Side-chain replacements in a nanobody against a DUF6915 protein

The target is a DUF6915 domain-containing protein from Pseudomonadota: MAHCYYHALSSVRKWGGTVDDYLPLHQWFDQSKAILADPRHRALRHHAEGIFMLETLFGETLVNADGRVVPVRLVGEQHVREDLGSIPSFADWARLITPQSWMLRGNPLDGAEGVTIDMPLPGEAVSSRNEPPVGGAVSTMI

The starting binder is a nanobody (VHH) of 113 residues: QVQLVESGGGLVQPGRSLRLSCAASGYTFSSYYVAWYRQAPGKQRELVASIYINGSTDYADSVKGRFTISRDNGKNTVYLQMNSLKPEDTAVYYCNVGTRGYWGQGTQVTVSS

Predicted starting complex, target first:
Amino acid sequence: MAHCYYHALSSVRKWGGTVDDYLPLHQWFDQSKAILADPRHRALRHHAEGIFMLETLFGETLVNADGRVVPVRLVGEQHVREDLGSIPSFADWARLITPQSWMLRGNPLDGAEGVTIDMPLPGEAVSSRNEPPVGGAVSTMI
Amino acid sequence: QVQLVESGGGLVQPGRSLRLSCAASGYTFSSYYVAWYRQAPGKQRELVASIYINGSTDYADSVKGRFTISRDNGKNTVYLQMNSLKPEDTAVYYCNVGTRGYWGQGTQVTVSS
């Protein structure tokens, strides 16, 4: 509540209107706290794909109490930037997870000899896809 | 221009149920995010339940499992079914189309033995 209220006040300073115009959008980002009560809960929604989902759920625009049309994307970008200082992708978040053997269930390469998981270092930029575990040097981390 | 009218409030005993309605005129609910809020005397207004454009729903922790938000597009009405009411649910309940800034006048719910 209090954290989302701060974001909503910040929205009012940027675009006018009232806290109630923005509060539901900011609350949506932080609902994942109910799943994990530490800052890592942000991995669920604090990213570019979460901002696109916000638009899907709330619409592309809102009209605030002053009658101003505000893009929902900008409110989403504000929230994520205020919390993280930048707007990561979901992939940026996901690459911070140490790969686990259960992540490979149903993968055609599960149990295949010579398969490795080659994950980039946290924060390292990569192409638009993760390499499958095929073709890398063997590295055993279970 | 656009009117939102809440109804269905009243005085009830703990454990009973109420169904609130929010009817809109001049406008179609099915394309919008809609929420129920409540405000008890001396307290901040709090979000209670949401229904999103895609029909999915969310609830405040204090009401999960007891309250259900739903939408009837044929009647252009959003409902809040409130089961197992507690004295802590006593408040004025407001319907809101947040992305358009529209609020109803509110309906009083009082839960008292």

The site on the target combines helical residues D20, P24, Q27, W28, Q31, T56, L57 and F58 with loop residue G59 and strand residues T61, L62 and V63. Numbering runs sequentially along each chain and follows no antibody scheme. All structures and binding outcomes here are computed; none is measured.

At the start, the binder's CDR1 loop sets Y33 against target P24 and F58. In CDR2, Y52 and I53 rest on target L57 and F58, Y52 also reaches target W28, and D58 meets target Q31. In CDR3, T99 and R100 lie along the target strand. From the framework, R45 forms a salt bridge with target D20, W103 leans on that same aspartate, and L47 touches target Q27. Each trial makes a replacement in the reference, meaning the best design so far.

Trial 1. Is binding up, down or flat after R100L in CDR3?

Prediction: Up, and this variant becomes the reference. The arginine rests against target V63, whereas the leucine only grazes it, and binder G98 gains a backbone-to-backbone hydrogen bond with V63. Losing the long, charged side chain may let the loop settle better against the strand.

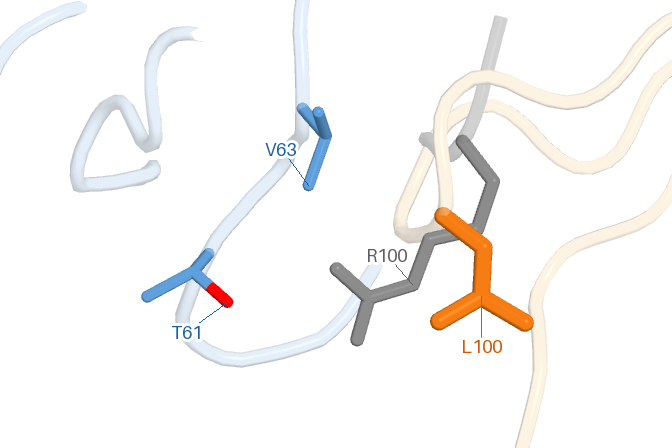
R100L is shown with target T61 and V63, with the old side chain in gray, the new one in orange and target residues in blue. Here and below, any dashes link polar atoms that lie close in one sampled model; the description keeps to bonds found in a majority of the models.

Trial 2. What would you expect if Y52A were made in CDR2?

Prediction: Expect much weaker binding. The tyrosine lies against target L57 and F58, and with alanine the binder has no reliable placement. A methyl group probably leaves too much of this hydrophobic patch uncovered. The reference keeps Y52.

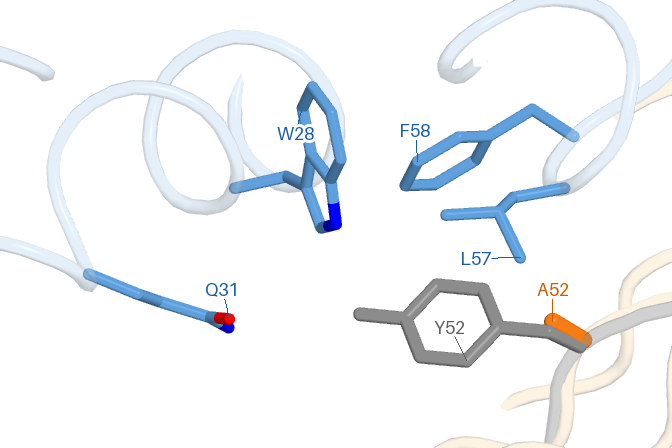
Y52A is laid onto the reference pose beside target W28, Q31, L57 and F58.

Trial 3. Is binding diminished in the Y52M variant?

Prediction: Yes, greatly, so Y52 stays. Methionine is hydrophobic and could in principle cover target L57 and F58, yet no convincing complex emerges. This suggests that a flexible chain cannot stand in for a flat, rigid ring here.

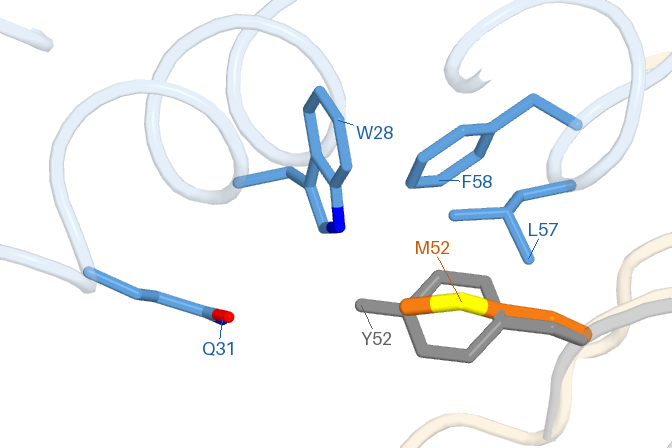
Y52M is shown with target W28, Q31, L57 and F58.

Trial 4. After I53F in CDR2, does binding go down?

Prediction: Yes, it goes far down, and I53 is retained. The isoleucine nestles against target L57 and F58 while its backbone hydrogen-bonds to that of L57. The variant cannot be placed with confidence, perhaps because the larger ring pushes those backbones apart.

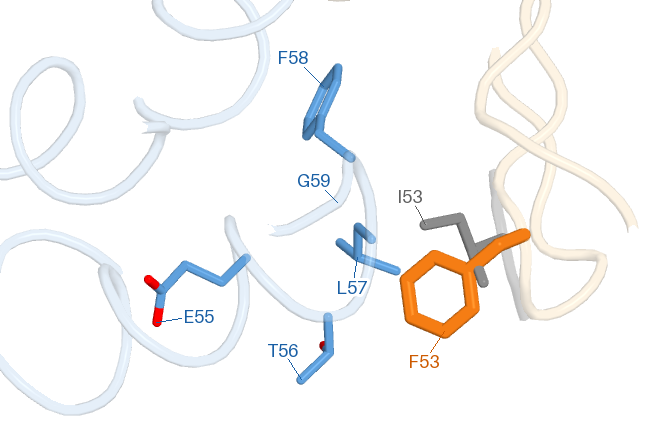
I53F is overlaid on the reference pose near target T56, L57, F58 and G59.

Trial 5. Does Y52F raise binding?

Prediction: It doesn't; binding is about flat, and the reference is unchanged. Phenylalanine sits against target L57 and F58 just as tyrosine does. The aromatic ring therefore seems to do the work, with little help from the hydroxyl.

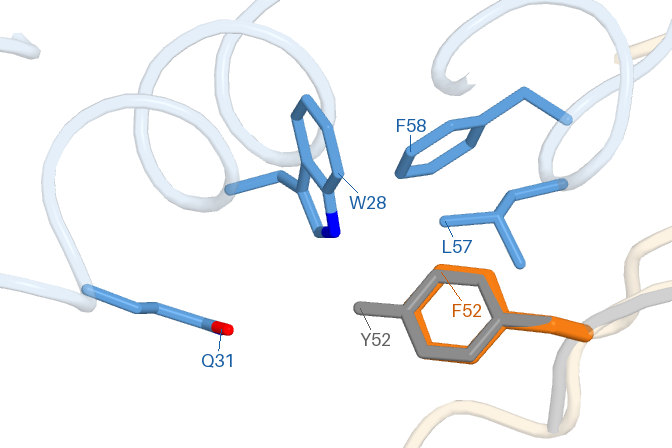
Y52F is shown with target W28, Q31, L57 and F58.

Trial 6. Up, down or flat: where does T99S in CDR3 take binding?

Prediction: Up, so the reference now carries R100L/T99S. Before this replacement, the threonine only brushes target F58, G59, T61, L62 and V63, and serine brushes all of these except G59. Such faint contacts do not explain the gain, though shedding the branching methyl may ease the loop's fit.

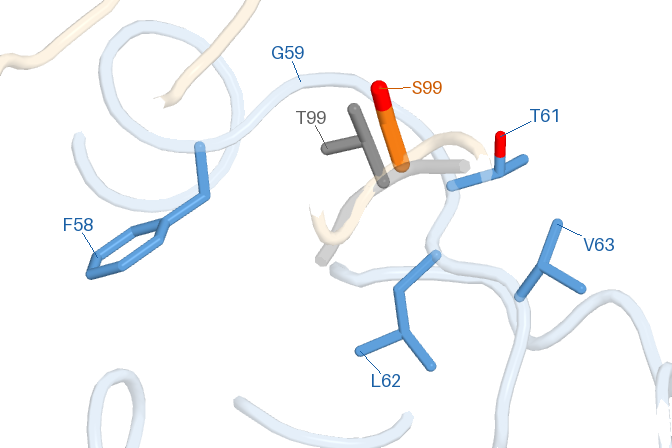
T99S is shown with target F58, G59, T61, L62 and V63.

Trial 7. What would you expect from Y52R?

Prediction: Expect far weaker binding, so the reference stands. Arginine puts a positive charge where the ring meets target L57 and F58, and the modelled complex becomes unreliable. Those nonpolar side chains presumably offer nothing to compensate for burying a charge.

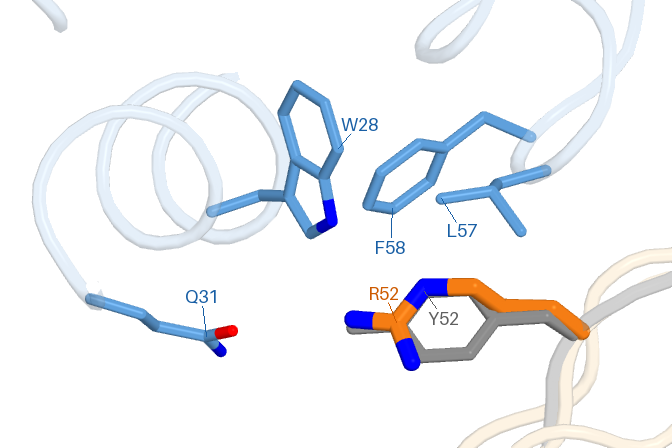
Y52R is laid onto the reference pose beside target W28, Q31, L57 and F58.

Trial 8. Is binding diminished by Y52E?

Prediction: Yes, severely, and the tyrosine is kept. With glutamate in place of the ring that covers target L57 and F58, no dependable binding mode appears. Charges of both signs fare badly, consistent with a patch that prefers an uncharged aromatic partner.

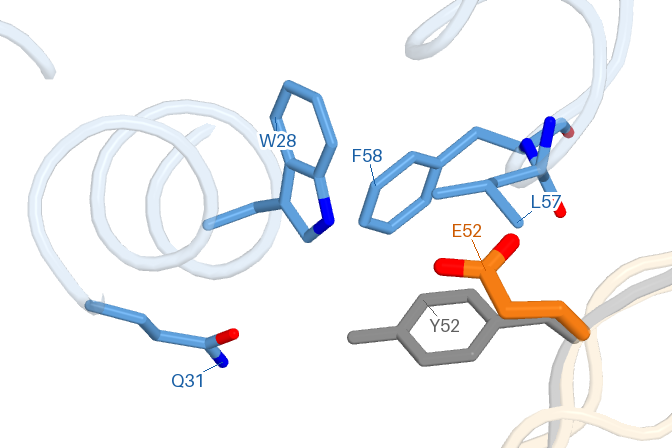
Y52E is overlaid on the reference pose beside target W28, Q31, L57 and F58.

Trial 9. Does binding go down after D58S in CDR2?

Prediction: No, it stays roughly level, and the replacement is not adopted. The aspartate hydrogen-bonds to target Q31, which the shorter serine hardly reaches. Meanwhile, binder Y37 comes to rest on target D20. Either the hydrogen bond contributes little or the new contact offsets its loss.

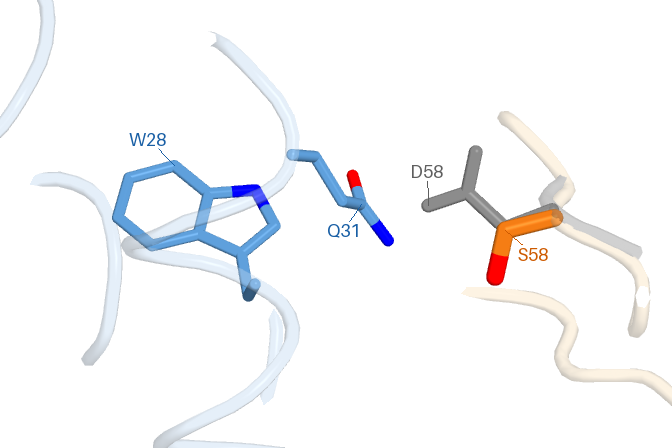
D58S is shown with target W28 and Q31.

Trial 10. Does S56D in CDR2 raise binding?

Prediction: It doesn't; it lowers it sharply, and S56 remains. The serine only skims target L57, yet the aspartate variant finds no clear seat on the target. A carboxylate may be costly so close to a hydrophobic patch.

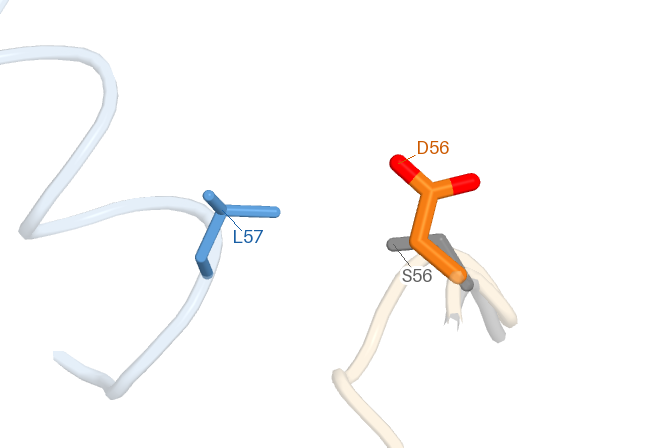
S56D is laid onto the reference pose next to target L57.

Trial 11. Is binding up, down or flat after Y33P in CDR1?

Prediction: Far down, so Y33 stays. In the reference, this tyrosine presses against target F58; with proline, the binder's position is uncertain. Proline both removes the aromatic ring and constrains the backbone, and either effect could be responsible.

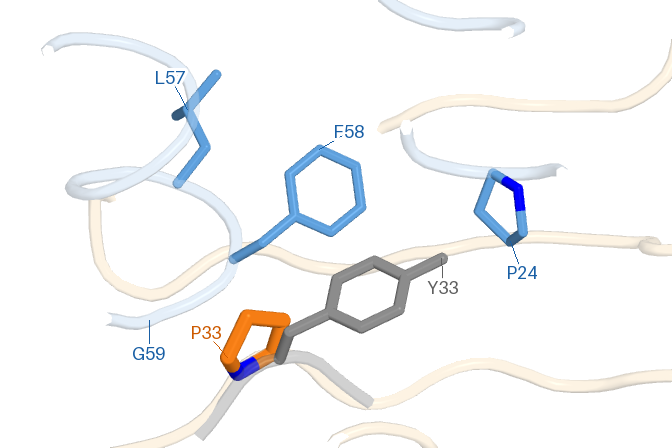
Y33P is overlaid on the reference pose near target P24, L57, F58 and G59.

Trial 12. What would you expect if G101L were applied to CDR3?

Prediction: Expect much weaker binding, and the reference keeps G101. The glycine makes only glancing contact with target V63, and the leucine variant yields no trustworthy complex. There may be no room for a large side chain, or the loop may need glycine's flexibility.

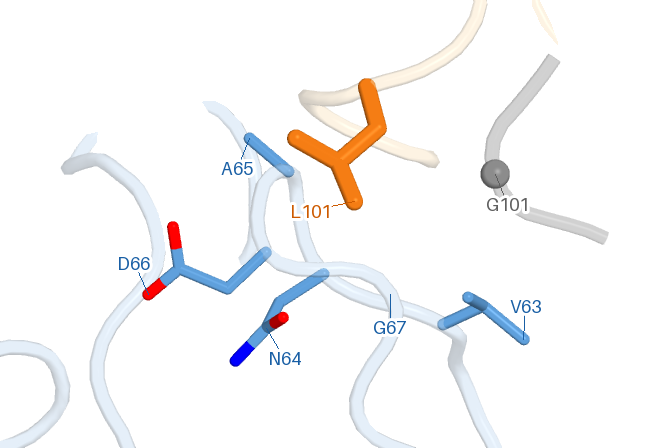
G101L is laid onto the reference pose near target V63, N64, A65 and D66.

Trial 13. Is binding diminished with G98F in CDR3?

Prediction: Yes, diminished, so G98 is retained. The glycine's backbone hydrogen bond to target V63 gives way to phenylalanine contacts with target D20's neighbour D21 and with P24, L25, F58 and L62. The added packing apparently fails to repay the lost backbone pairing: touching more of the target need not improve a design.

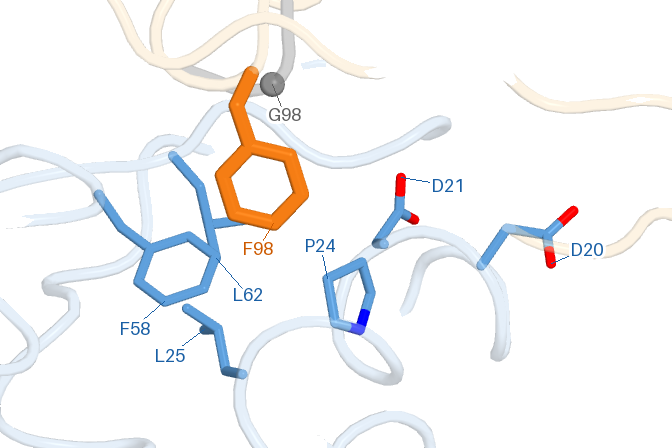
G98F is shown with target D21, P24, L25, F58 and L62.

Trial 14. After G98E, does binding go down?

Prediction: Yes, steeply, and the reference is unchanged. Where glycine pairs with the backbone of target V63, glutamate leaves the binder without a credible placement. It may disturb that pairing while also bringing negative charge near target D20 and D21.

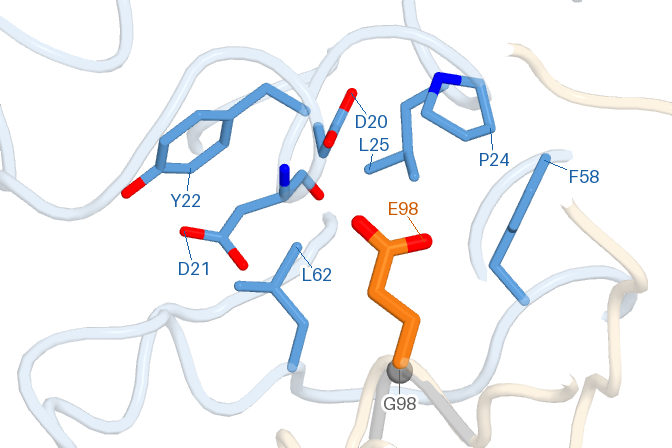
G98E is overlaid on the reference pose near target D20, D21, P24, L25, F58 and L62.

Trial 15. Does L100F raise binding?

Prediction: It doesn't; it lowers it greatly, so L100 stays. The leucine scarcely meets target V63, and that light contact does not explain why the phenylalanine variant cannot be docked reliably. Possibly a rigid ring suits the loop less well than either leucine or the flexible arginine.

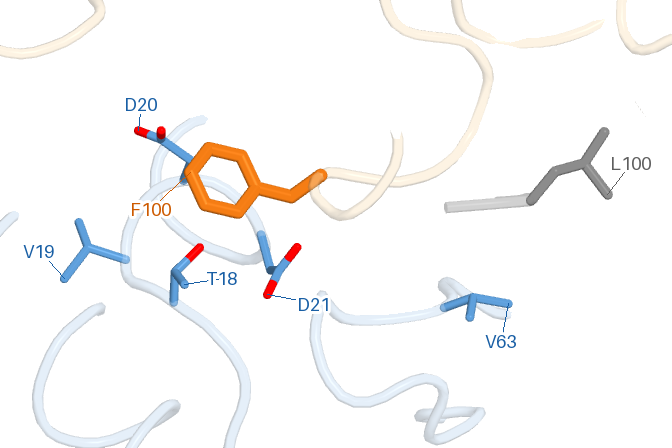
L100F is laid onto the reference pose near target T18, V19, D20, D21 and V63.

Trial 16. Up, down or flat: how does binding respond to Y33M?

Prediction: Far down, and the replacement is discarded. Methionine takes away the ring that lies on target F58, and no well-defined complex results. Since methionine lacks proline's backbone constraint, loss of the tyrosine side chain itself looks like the shared cause.

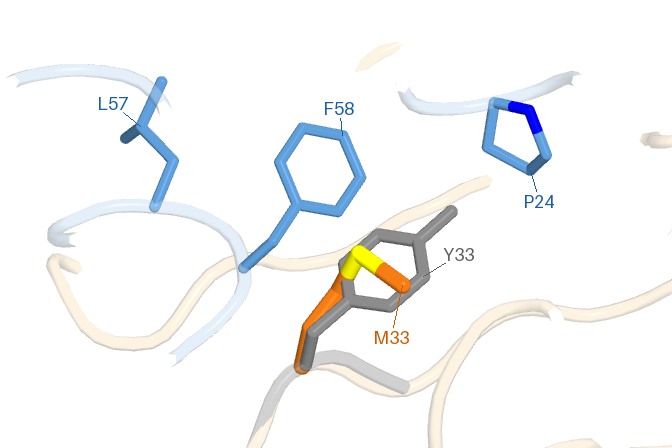
Y33M is overlaid on the reference pose near target P24, L57 and F58.

Trial 17. Is binding diminished in the D58L variant?

Prediction: Yes, heavily, so D58 remains. Leucine's side chain cannot hydrogen-bond to target Q31, and the binder's placement becomes doubtful. Serine gives up the same bond without evident cost, so the likelier problem is a bulky nonpolar group beside a polar amide.

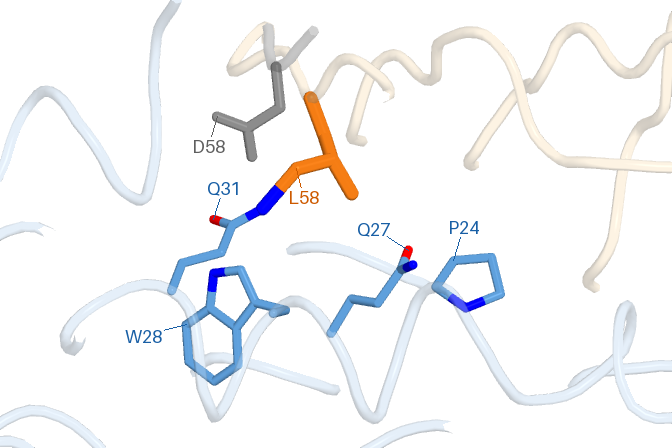
D58L is shown with target P24, Q27, W28 and Q31.

Trial 18. What would you expect from Y33R?

Prediction: Expect far weaker binding, and the reference keeps Y33. Arginine can stack on aromatic rings, but substituting it for the tyrosine against target F58 produces no convincing arrangement. Together with proline and methionine, it points to a preference for an aromatic ring here.

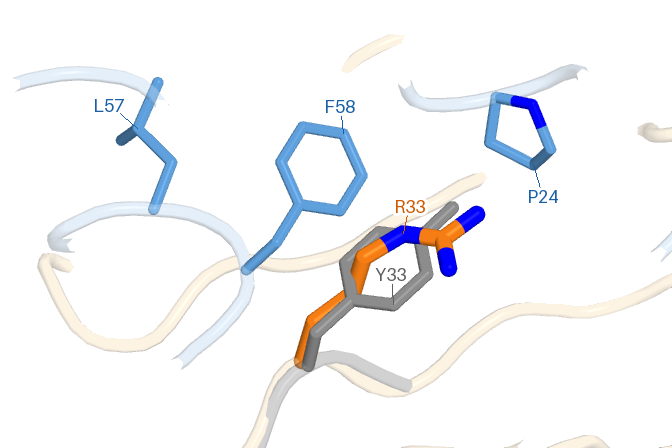
Y33R is laid onto the reference pose near target P24, L57 and F58.

The best design overall carries R100L/T99S: QVQLVESGGGLVQPGRSLRLSCAASGYTFSSYYVAWYRQAPGKQRELVASIYINGSTDYADSVKGRFTISRDNGKNTVYLQMNSLKPEDTAVYYCNVGSLGYWGQGTQVTVSS

It is predicted to bind far better than the starting nanobody, although confidence in its modelled interface is only moderate.

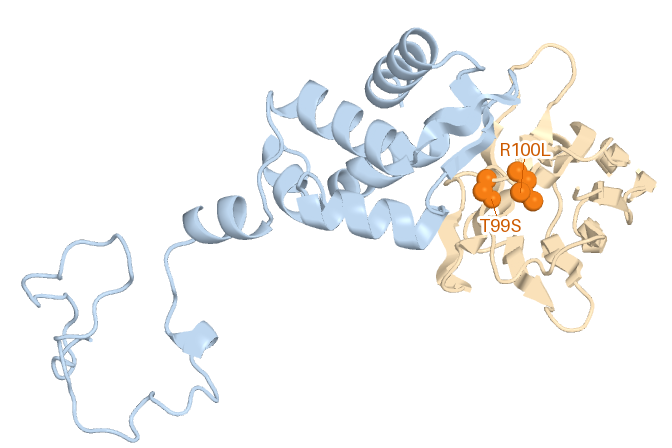
The whole final complex is shown with the target in pale blue, the binder in pale orange and the side chains changed by R100L/T99S as orange spheres.

The predictions favor a binder that covers target L57 and F58 with closely fitting hydrophobic side chains. That means tyrosine at binder position 33, tyrosine or phenylalanine at 52, and isoleucine at 53, whose backbone also bonds to target L57. Opposite target Q31, they favor a small polar residue, aspartate or serine, at binder position 58. Framework residues complete the modelled interface, with Y37 bonding to the backbone of target D20, W103 resting on D20 and L47 on target P24, though no trial tests them.

Along the target strand, the predictions favor a compact CDR3: G98 for backbone pairing with target V63, then serine at 99, leucine at 100 and glycine at 101. They disfavor removing the binder's rings at 33 and 52, adding charge at 33, 52, 56 or 98, placing phenylalanine at 53, 98 or 100, and placing leucine at 58 or 101.